User: The target is a DUF6508 domain-containing protein: MHRESEIPTPENFEAVLAYRGQLDGAAILKGYEEEIRETGTCPPVNEFIRMLYDNNWLINTRWQGWADETTGYFEKPSLLCVAETETIRRILTVHVRIDRMMPGEIADIIKKGYMLSIVNRIEEIYDI

The starting nanobody, numbered sequentially along its chain, is: DVQLVESGGGLVQPGGSLRLSCAASGFSGQVLGMGWFRQAPGKEREFIGAISTTSGSFYYAVSEKGRFTISRDNSKNTLYLQMNSLRPEDTAVYYCAAIEMIGSIADPSNWDYWGQGTLVTVSS

Predicted starting complex, target first:
Amino acid sequence: MHRESEIPTPENFEAVLAYRGQLDGAAILKGYEEEIRETGTCPPVNEFIRMLYDNNWLINTRWQGWADETTGYFEKPSLLCVAETETIRRILTVHVRIDRMMPGEIADIIKKGYMLSIVNRIEEIYDI
Amino acid sequence: DVQLVESGGGLVQPGGSLRLSCAASGFSGQVLGMGWFRQAPGKEREFIGAISTTSGSFYYAVSEKGRFTISRDNSKNTLYLQMNSLRPEDTAVYYCAAIEMIGSIADPSNWDYWGQGTLVTVSS
């Protein structure tokens, strides 16, 4: 059965929103600082990435300009206020793919508070 | 088109320091990372380290920890490689490269754009 579900379900939204508390102040990283310095990641971050995969937040295709788009939001997070679900899925996918190449990308954007900004936008979309 | 031009190579004494520069232009919006490789005579290109073009996060080859530091200017036009405590075995042509595609960053065949290289010779 083929179904190209391009829209995360309410369950998919709830799964990512359950992480807001852990992302606030980068609490998810607490106690793992040395492991993150050595390997770029830690078990809770790996679980977060797996949650994104398991809940339809990552896209299995490529698109034109994906690095520029992702950089634009990272450099000016206020633009997230107009980001739609597909935009969020694209920028999450780029950061996760970079993390596979260069372990540390996801932990770093969590530490900088940027991942929380993304999840806050997801909540805004869901509350409508 | 992406263009990468290295500079700053030269002759340096053992124990010395050198800073390489890579001027980048023409990015297509597809570049996910930039990095440094080196190639000693008769050897394969060896990964040194990379930077994410989106977040600015750094990643270094395990063998290079402690002596080499990658940095980028705020304009994002120039990537640097600071090399300290240089040894004769660091003698190589140093290359700047950029990657668009997902793949192992240590594998040179996954990197899409390359500079011409700049020679570093460490000798007394």

Model: All structures and outcomes here are computed by a prediction model, not measured in an assay.

User: What does Ile51Val + Thr54Asn + Ile102Met do to the nanobody?

Model: Predicted binding is sharply reduced. In the starting CDR2, Ile51 grazes target Met102, while Thr54 rests against target Thr70 and Ile98 and hydrogen-bonds to Glu105. Ile102 in CDR3 meets target Arg97 and Met101. The variant cannot be placed reliably, so the cause is unclear, and the start remains the working design.

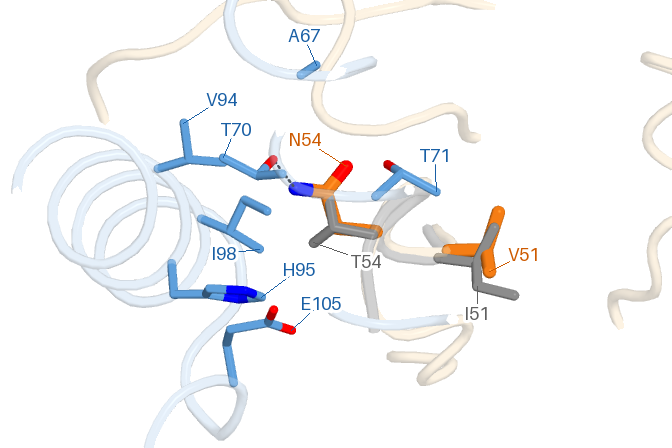
Thr54Asn and Ile51Val near target Thr70, Ile98 and Glu105, with old side chains gray, new ones orange and target residues blue. Only one of the repeated predictions is pictured each time, with dashes for its possible hydrogen bonds; some don't hold up in repeat predictions, and the text doesn't count them.

User: How does Gly29Ser + Thr54Ile fare?

Model: It comes out behind in the prediction. Gly29 in CDR1 makes a backbone-to-backbone hydrogen bond with target Ala67. Serine may restrict that backbone, or isoleucine may be too long for Thr54's spot against the target helices, but there is no dependable pose to tell which.

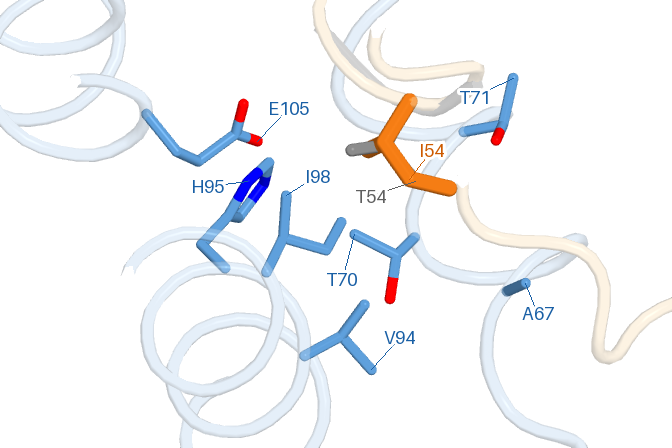
Thr54Ile beside target Thr70, Ile98 and Glu105.

User: What about Ser52Val + Ser55Phe?

Model: The predicted effect is strongly negative. Both CDR2 serines hydrogen-bond to target Glu105, and Ser55 also touches target Phe74 and bonds through its backbone to Lys112. The new contacts are uncertain, though larger hydrophobic groups could crowd the glutamate and shield it from water.

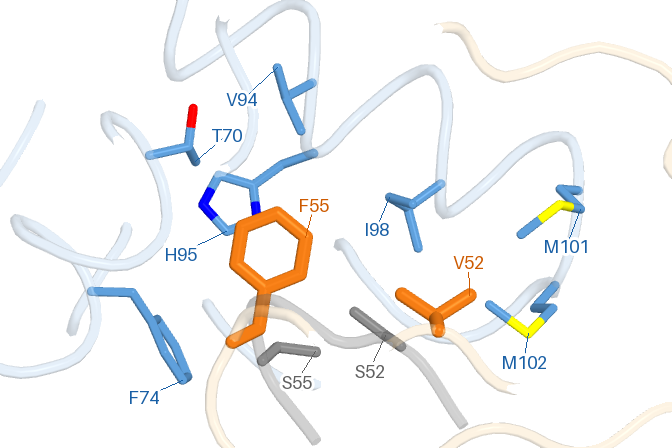
Ser55Phe and Ser52Val with target Phe74, Ile98 and Met102.

User: And Ala50Tyr + Ser52Trp + Thr54His?

Model: This step underperforms badly in silico. Binder Ala50 only brushes target Met102, while Ser52 and Thr54 both bond to target Glu105. No reliable pose emerges; three aromatic rings may be more than this stretch of CDR2 can accommodate.

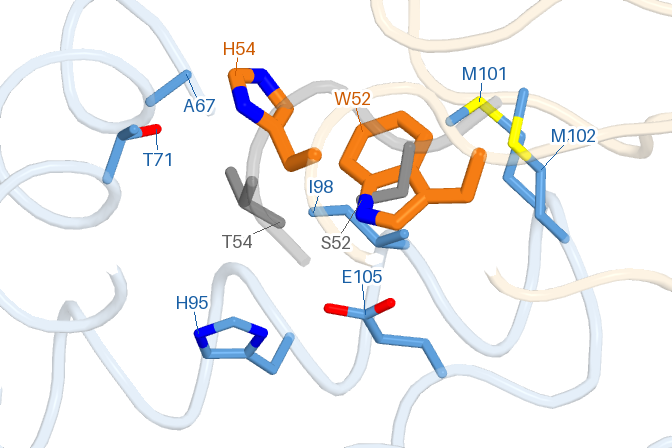
Thr54His and Ser52Trp near target His95, Ile98 and Glu105.

User: What happens with Gly33Ile + Ile105Val?

Model: Predicted affinity decreases. Gly33 in CDR1 lies just within reach of target Met102, and Ile105 in CDR3 rests on target Met101 and Met102. Isoleucine might overfill the first site, or valine cover less of the second, but the variant's placement is too uncertain to say.

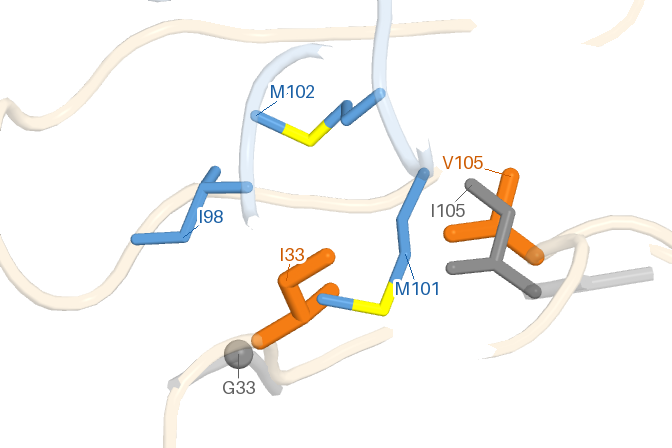
Gly33Ile and Ile105Val with target Ile98, Met101 and Met102.

User: How about Thr54Asn + Ser55Ile?

Model: It falls far behind in the prediction. Two CDR2 hydroxyls that bond to target Glu105 are replaced, and the variant has no trustworthy pose. Asn54 also appears in the first step, but never alone, so its effect cannot be separated from the added bulk at binder position 55.

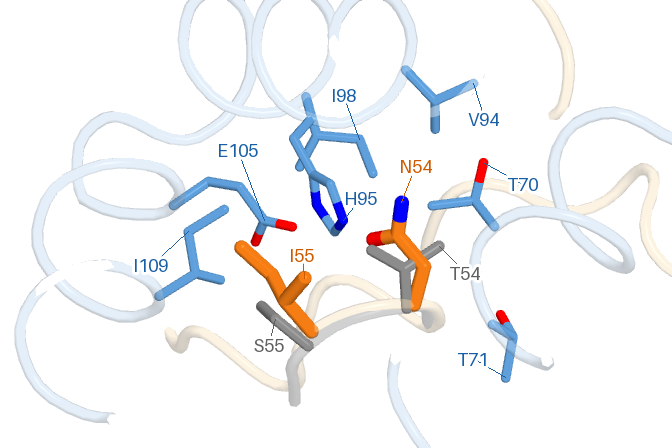
Thr54Asn and Ser55Ile laid onto the earlier design's pose, near target Thr70, Glu105 and Ile109.

User: What does Ser52Ala + Ser55Gly give?

Model: Predicted binding is essentially unchanged, and the working design stays as it is. Both serines' bonds to target Glu105 disappear. Ala52 instead leans on target Ile98, while Gly55 makes only faint contact. Binder Ser57 switches its hydrogen bond from target Asp108 to Glu105, perhaps compensating, and binder Ile105 loses its packing against target Met101. Small size thus seems to matter more than the hydroxyls at positions 52 and 55.

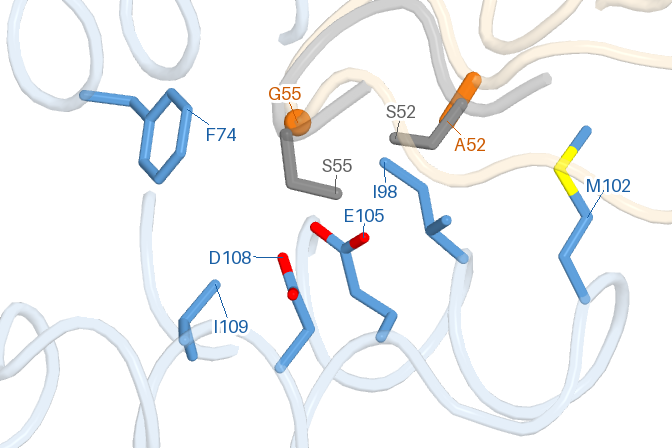
Ser55Gly and Ser52Ala with target Phe74, Ile98, Glu105 and Asp108.

User: And Gly29Gln + Leu32Phe + Ile105Thr?

Model: Predicted affinity drops steeply. Leu32 in CDR1 sits among target Ala67, Ile98 and Met101, where a rigid ring may fit poorly. The other edits remove glycine's flexibility beside target Ala67 and put a polar group where Ile105 meets the target methionines. Without a credible pose, any of these could be responsible.

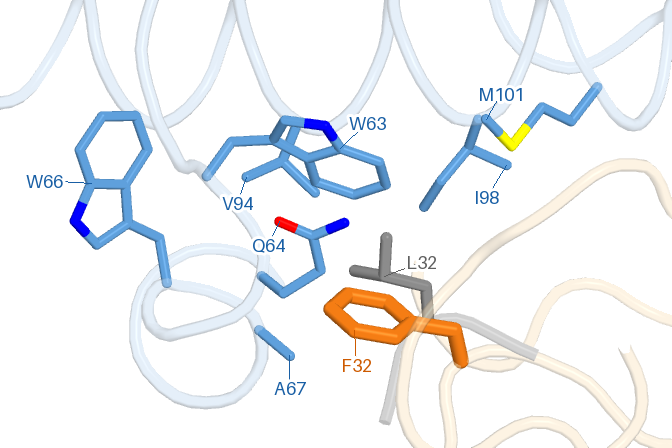
Leu32Phe among target Trp66, Ala67, Ile98 and Met101.

User: What is the effect of Ser52Arg + Ser55Asp?

Model: The predicted effect is very negative. The serines that bond to target Glu105 give way to charged residues, and the complex is not reliably modelled. Arginine could pair with glutamate but is probably too large here, while aspartate may be repelled by target Glu105 and Asp108.

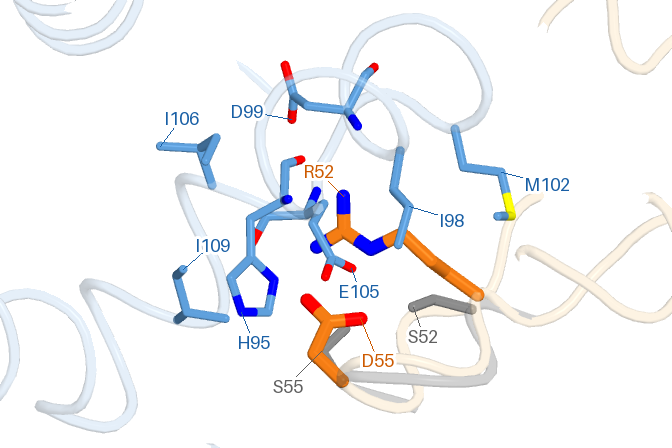
Ser52Arg and Ser55Asp laid onto the earlier design's pose, near target Ile98, Met102 and Glu105.

User: How does Gln30Asn + Ser52Ile + Tyr59Trp do?

Model: It underperforms by a wide margin in silico. Gln30 in CDR1 bonds to the backbone of target Trp63 and touches Gln64, and Tyr59 in CDR2 lies against target Met102 and Pro103. The new contacts are unresolved. Crowding at binder position 52 would match earlier steps, though no edit is isolated.

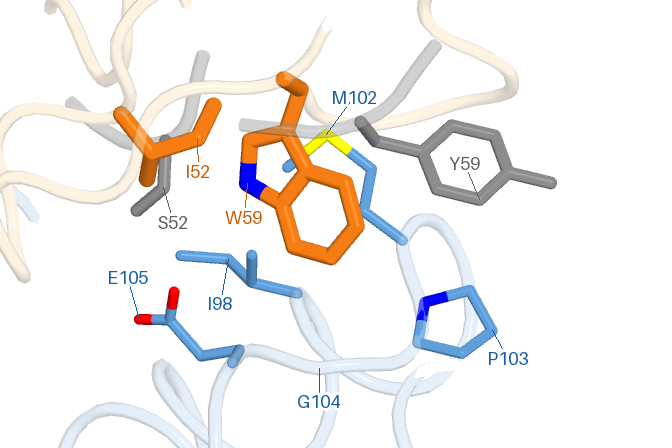
Tyr59Trp and Ser52Ile beside target Met102, Pro103 and Glu105.

User: What about Ser55Pro + Ile99Val?

Model: Predicted binding is greatly reduced, so the start is still the working design. Proline removes the hydroxyl that Ser55 offers target Glu105 and may distort CDR2. Valine shortens a CDR3 side chain that touches target Met101. Neither explanation can be checked, because the pose is uncertain.

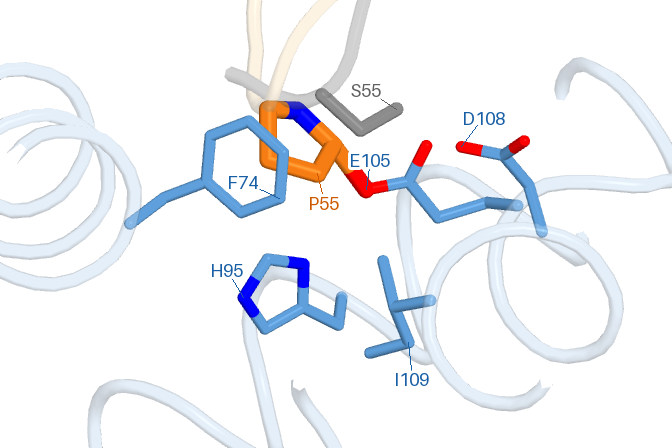
Ser55Pro near target Phe74, Glu105 and Asp108.

User: And Gln30Asn + Ile102Gly?

Model: Predicted binding is greatly improved, and this becomes the working design. Where Gln30 reaches target Trp63 and Gln64, the shorter Asn30 hydrogen-bonds to target Gln64 and the Gly65 backbone. It also packs against target Trp66 and bonds to it through its own backbone. In CDR3, Gly102 gives up isoleucine's packing against target Arg97 and Met101, keeping only a trace of the latter.

Asparagine's amide appears well spaced for this target loop, although glycine may also help by relaxing CDR3. The earlier setback involving Asn30 probably reflects the edits that accompany it there.

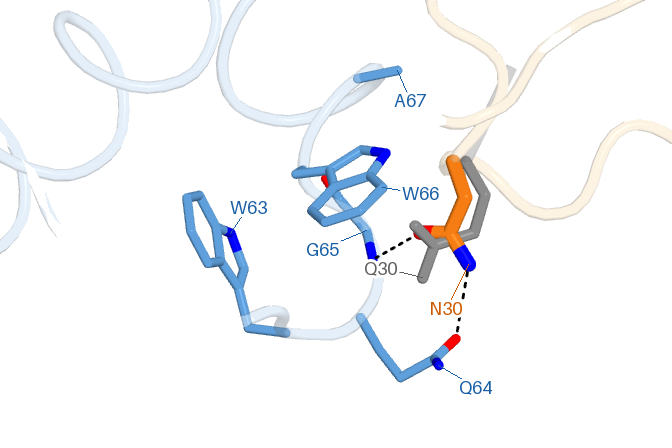
Gln30Asn alongside target Trp63, Gln64, Gly65 and Trp66.

User: What does Gly33Val + Thr54Val do?

Model: It comes out ahead in the prediction, and both edits are carried forward. Val33 lightly touches target Ile98, Met101 and Met102, where glycine grazes only Met102. Val54 keeps threonine's contacts with target Thr70 and Ile98 but loses those with Ala67 and Thr71, along with the Glu105 hydrogen bond. Elsewhere, binder Ser57 settles against target Asp108, and binder Ile105 gains a backbone-to-backbone bond with target Met101.

Valine may suit this largely hydrophobic patch without the extra length of isoleucine, which features in losing pairs at both positions. The credit cannot be divided between the two edits.

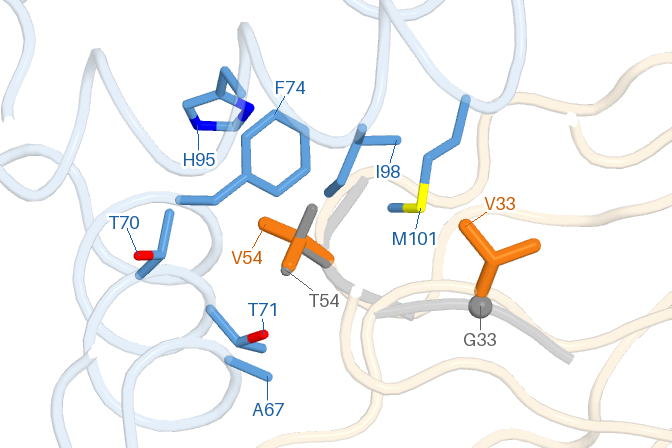
Thr54Val and Gly33Val with target Thr70, Phe74, Ile98 and Met101.

User: How about Ser28Leu + Phe58Thr + Met101Asp?

Model: Predicted affinity increases, and all three edits join the working design. The binder's Met101, in CDR3, lies against target Arg62 and Arg97. Its replacement, Asp101, forms salt bridges with target Arg97 and Arg100 while touching Arg62 and Trp66. In CDR1, Leu28 loses serine's backbone bond to target Gln64 and only skims Ala67 and Asp68. In CDR2, Thr58 loses phenylalanine's slight contact with target Met102.

Binder Phe27 also gains packing against target Gln64 and Gly65, as does Val54 against target Phe74. Matching an acid to the arginine cluster is a plausible source of the gain, but that edit is not tested alone.

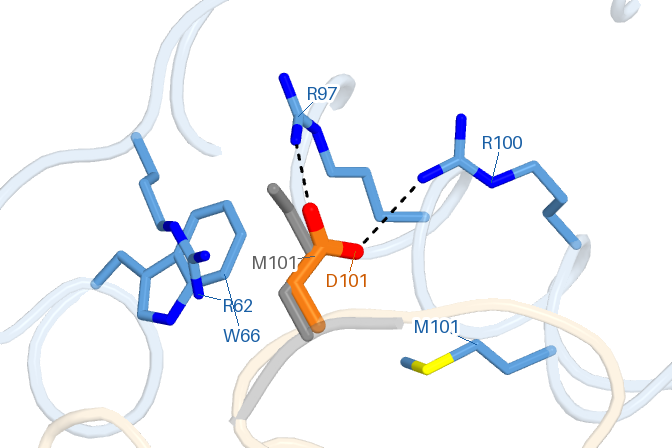
Binder Met101Asp among target Arg62, Trp66, Arg97 and Arg100.

User: What happens with Asn30Tyr + Ser57Gln?

Model: The predicted effect is strongly negative, and neither edit is kept. Tyr30 rests on target Gln64 and Gly65 without any of asparagine's hydrogen bonds, and binder Phe27 loses its contact with those residues. Gln57 still touches target Asp108 but lacks serine's hydrogen bond to it. New packing between binder Val33 and target Met102 apparently cannot make up for these losses.

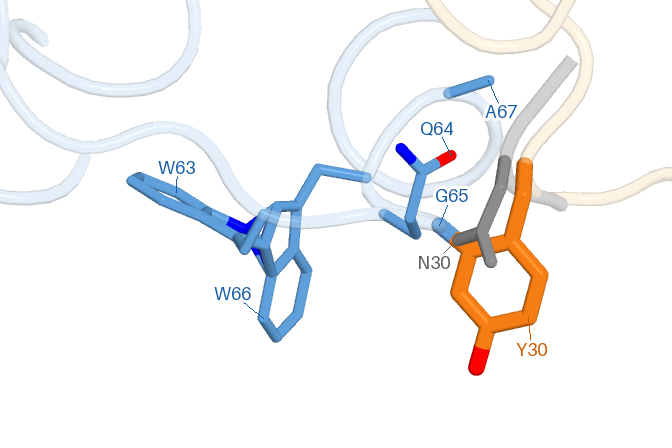
Asn30Tyr beside target Gln64, Gly65 and Trp66.

User: And Phe27Tyr + Tyr59Val + Glu100Asp?

Model: It comes out about level in the prediction, so the working design stands. Tyr27 keeps the contact with target Gln64 and trades packing against Gly65 for a hydrogen bond to its backbone. Val59 meets target Met102 as tyrosine does, suggesting that a ring is not essential there. In CDR3, Glu100 grazes target Arg62 and Trp66, and Asp100 only Trp66. Binder Val33 and Ser52 gain packing in the target's methionine patch, with no evident net benefit.

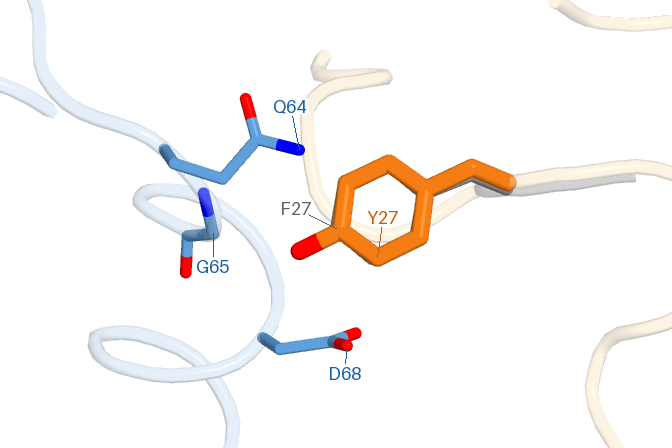
Phe27Tyr near target Gln64, Gly65 and Asp68.

User: What does Asn30Leu + Ile51Trp give?

Model: Predicted binding is reduced, and the edits are dropped. Leucine resembles asparagine in size, but its side chain cannot hydrogen-bond, and Leu30 merely brushes target Trp63 and Gly65. Binder Phe27 loses its packing against that loop, and Gly29 its backbone bond to target Trp66, although Leu32 gains contact with target Trp63 and Val54 with target Ala67. Trp51, like isoleucine, hardly reaches target Met102. The disrupted CDR1 network is the likelier cause, though tryptophan could also disturb the nanobody's own packing.

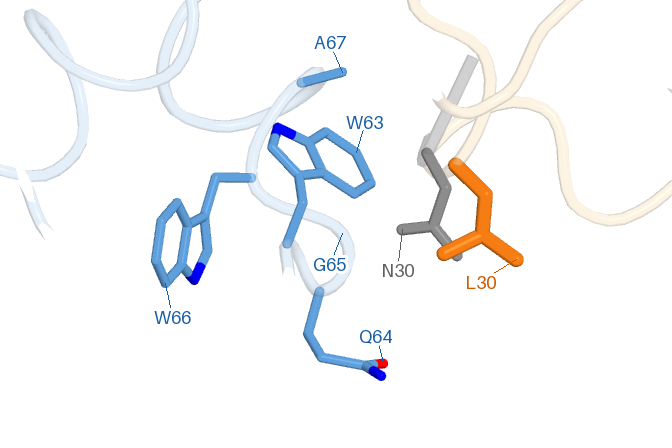
Asn30Leu with target Trp63, Gln64, Gly65 and Trp66.

User: Which design ranks best overall?

Model: The working design carrying Ser28Leu + Gln30Asn + Gly33Val + Thr54Val + Phe58Thr + Met101Asp + Ile102Gly ranks best. It far outperforms the start in silico, with a confidently modelled interface.

Its sequence is: DVQLVESGGGLVQPGGSLRLSCAASGFLGNVLVMGWFRQAPGKEREFIGAISTVSGSTYYAVSEKGRFTISRDNSKNTLYLQMNSLRPEDTAVYYCAAIEDGGSIADPSNWDYWGQGTLVTVSS

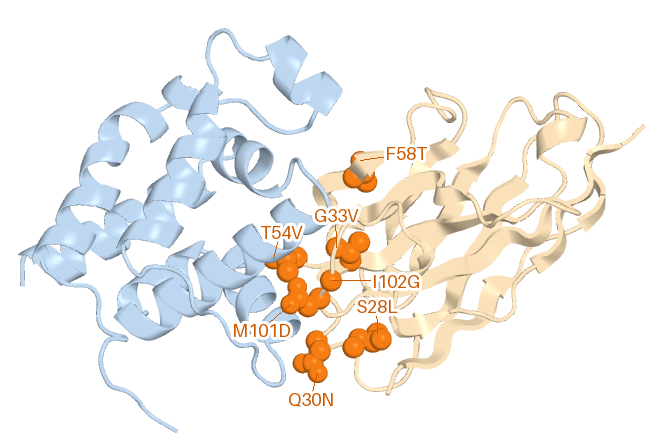
The whole final complex, with the target pale blue, the binder pale orange and side chains that differ from the start as orange spheres.

User: What does this target want from a binder?

Model: In CDR1, the predictions favor hydrogen bonds along the target stretch from Gln64 to Asp68, supplied by the backbone of Gly29 and by Asn30 with its short amide. An aromatic residue at binder position 27 flanks them, and Leu32 packs among target Trp66, Ala67, Ile98 and Met101.

In CDR2, they favor small residues at 52 and 55 beside target Glu105, serine at 57 for target Asp108, and a compact valine at 54 against target Thr70, Phe74, His95 and Ile98. Either tyrosine or valine at 59 covers target Met102.

In CDR3, they favor aspartate at 101 facing target Arg97 and Arg100, glycine at 102, and isoleucines at 99 and 105 on the target's methionine patch. Framework Lys76 adds a salt bridge to target Glu75, though no step tests it.

The predictions disfavor bulk at binder positions 52 and 55, proline or aspartate at 55, replacing Gly29, and exchanging Asn30 for a hydrophobic or aromatic residue. Because every step combines edits, each single-position preference remains an inference.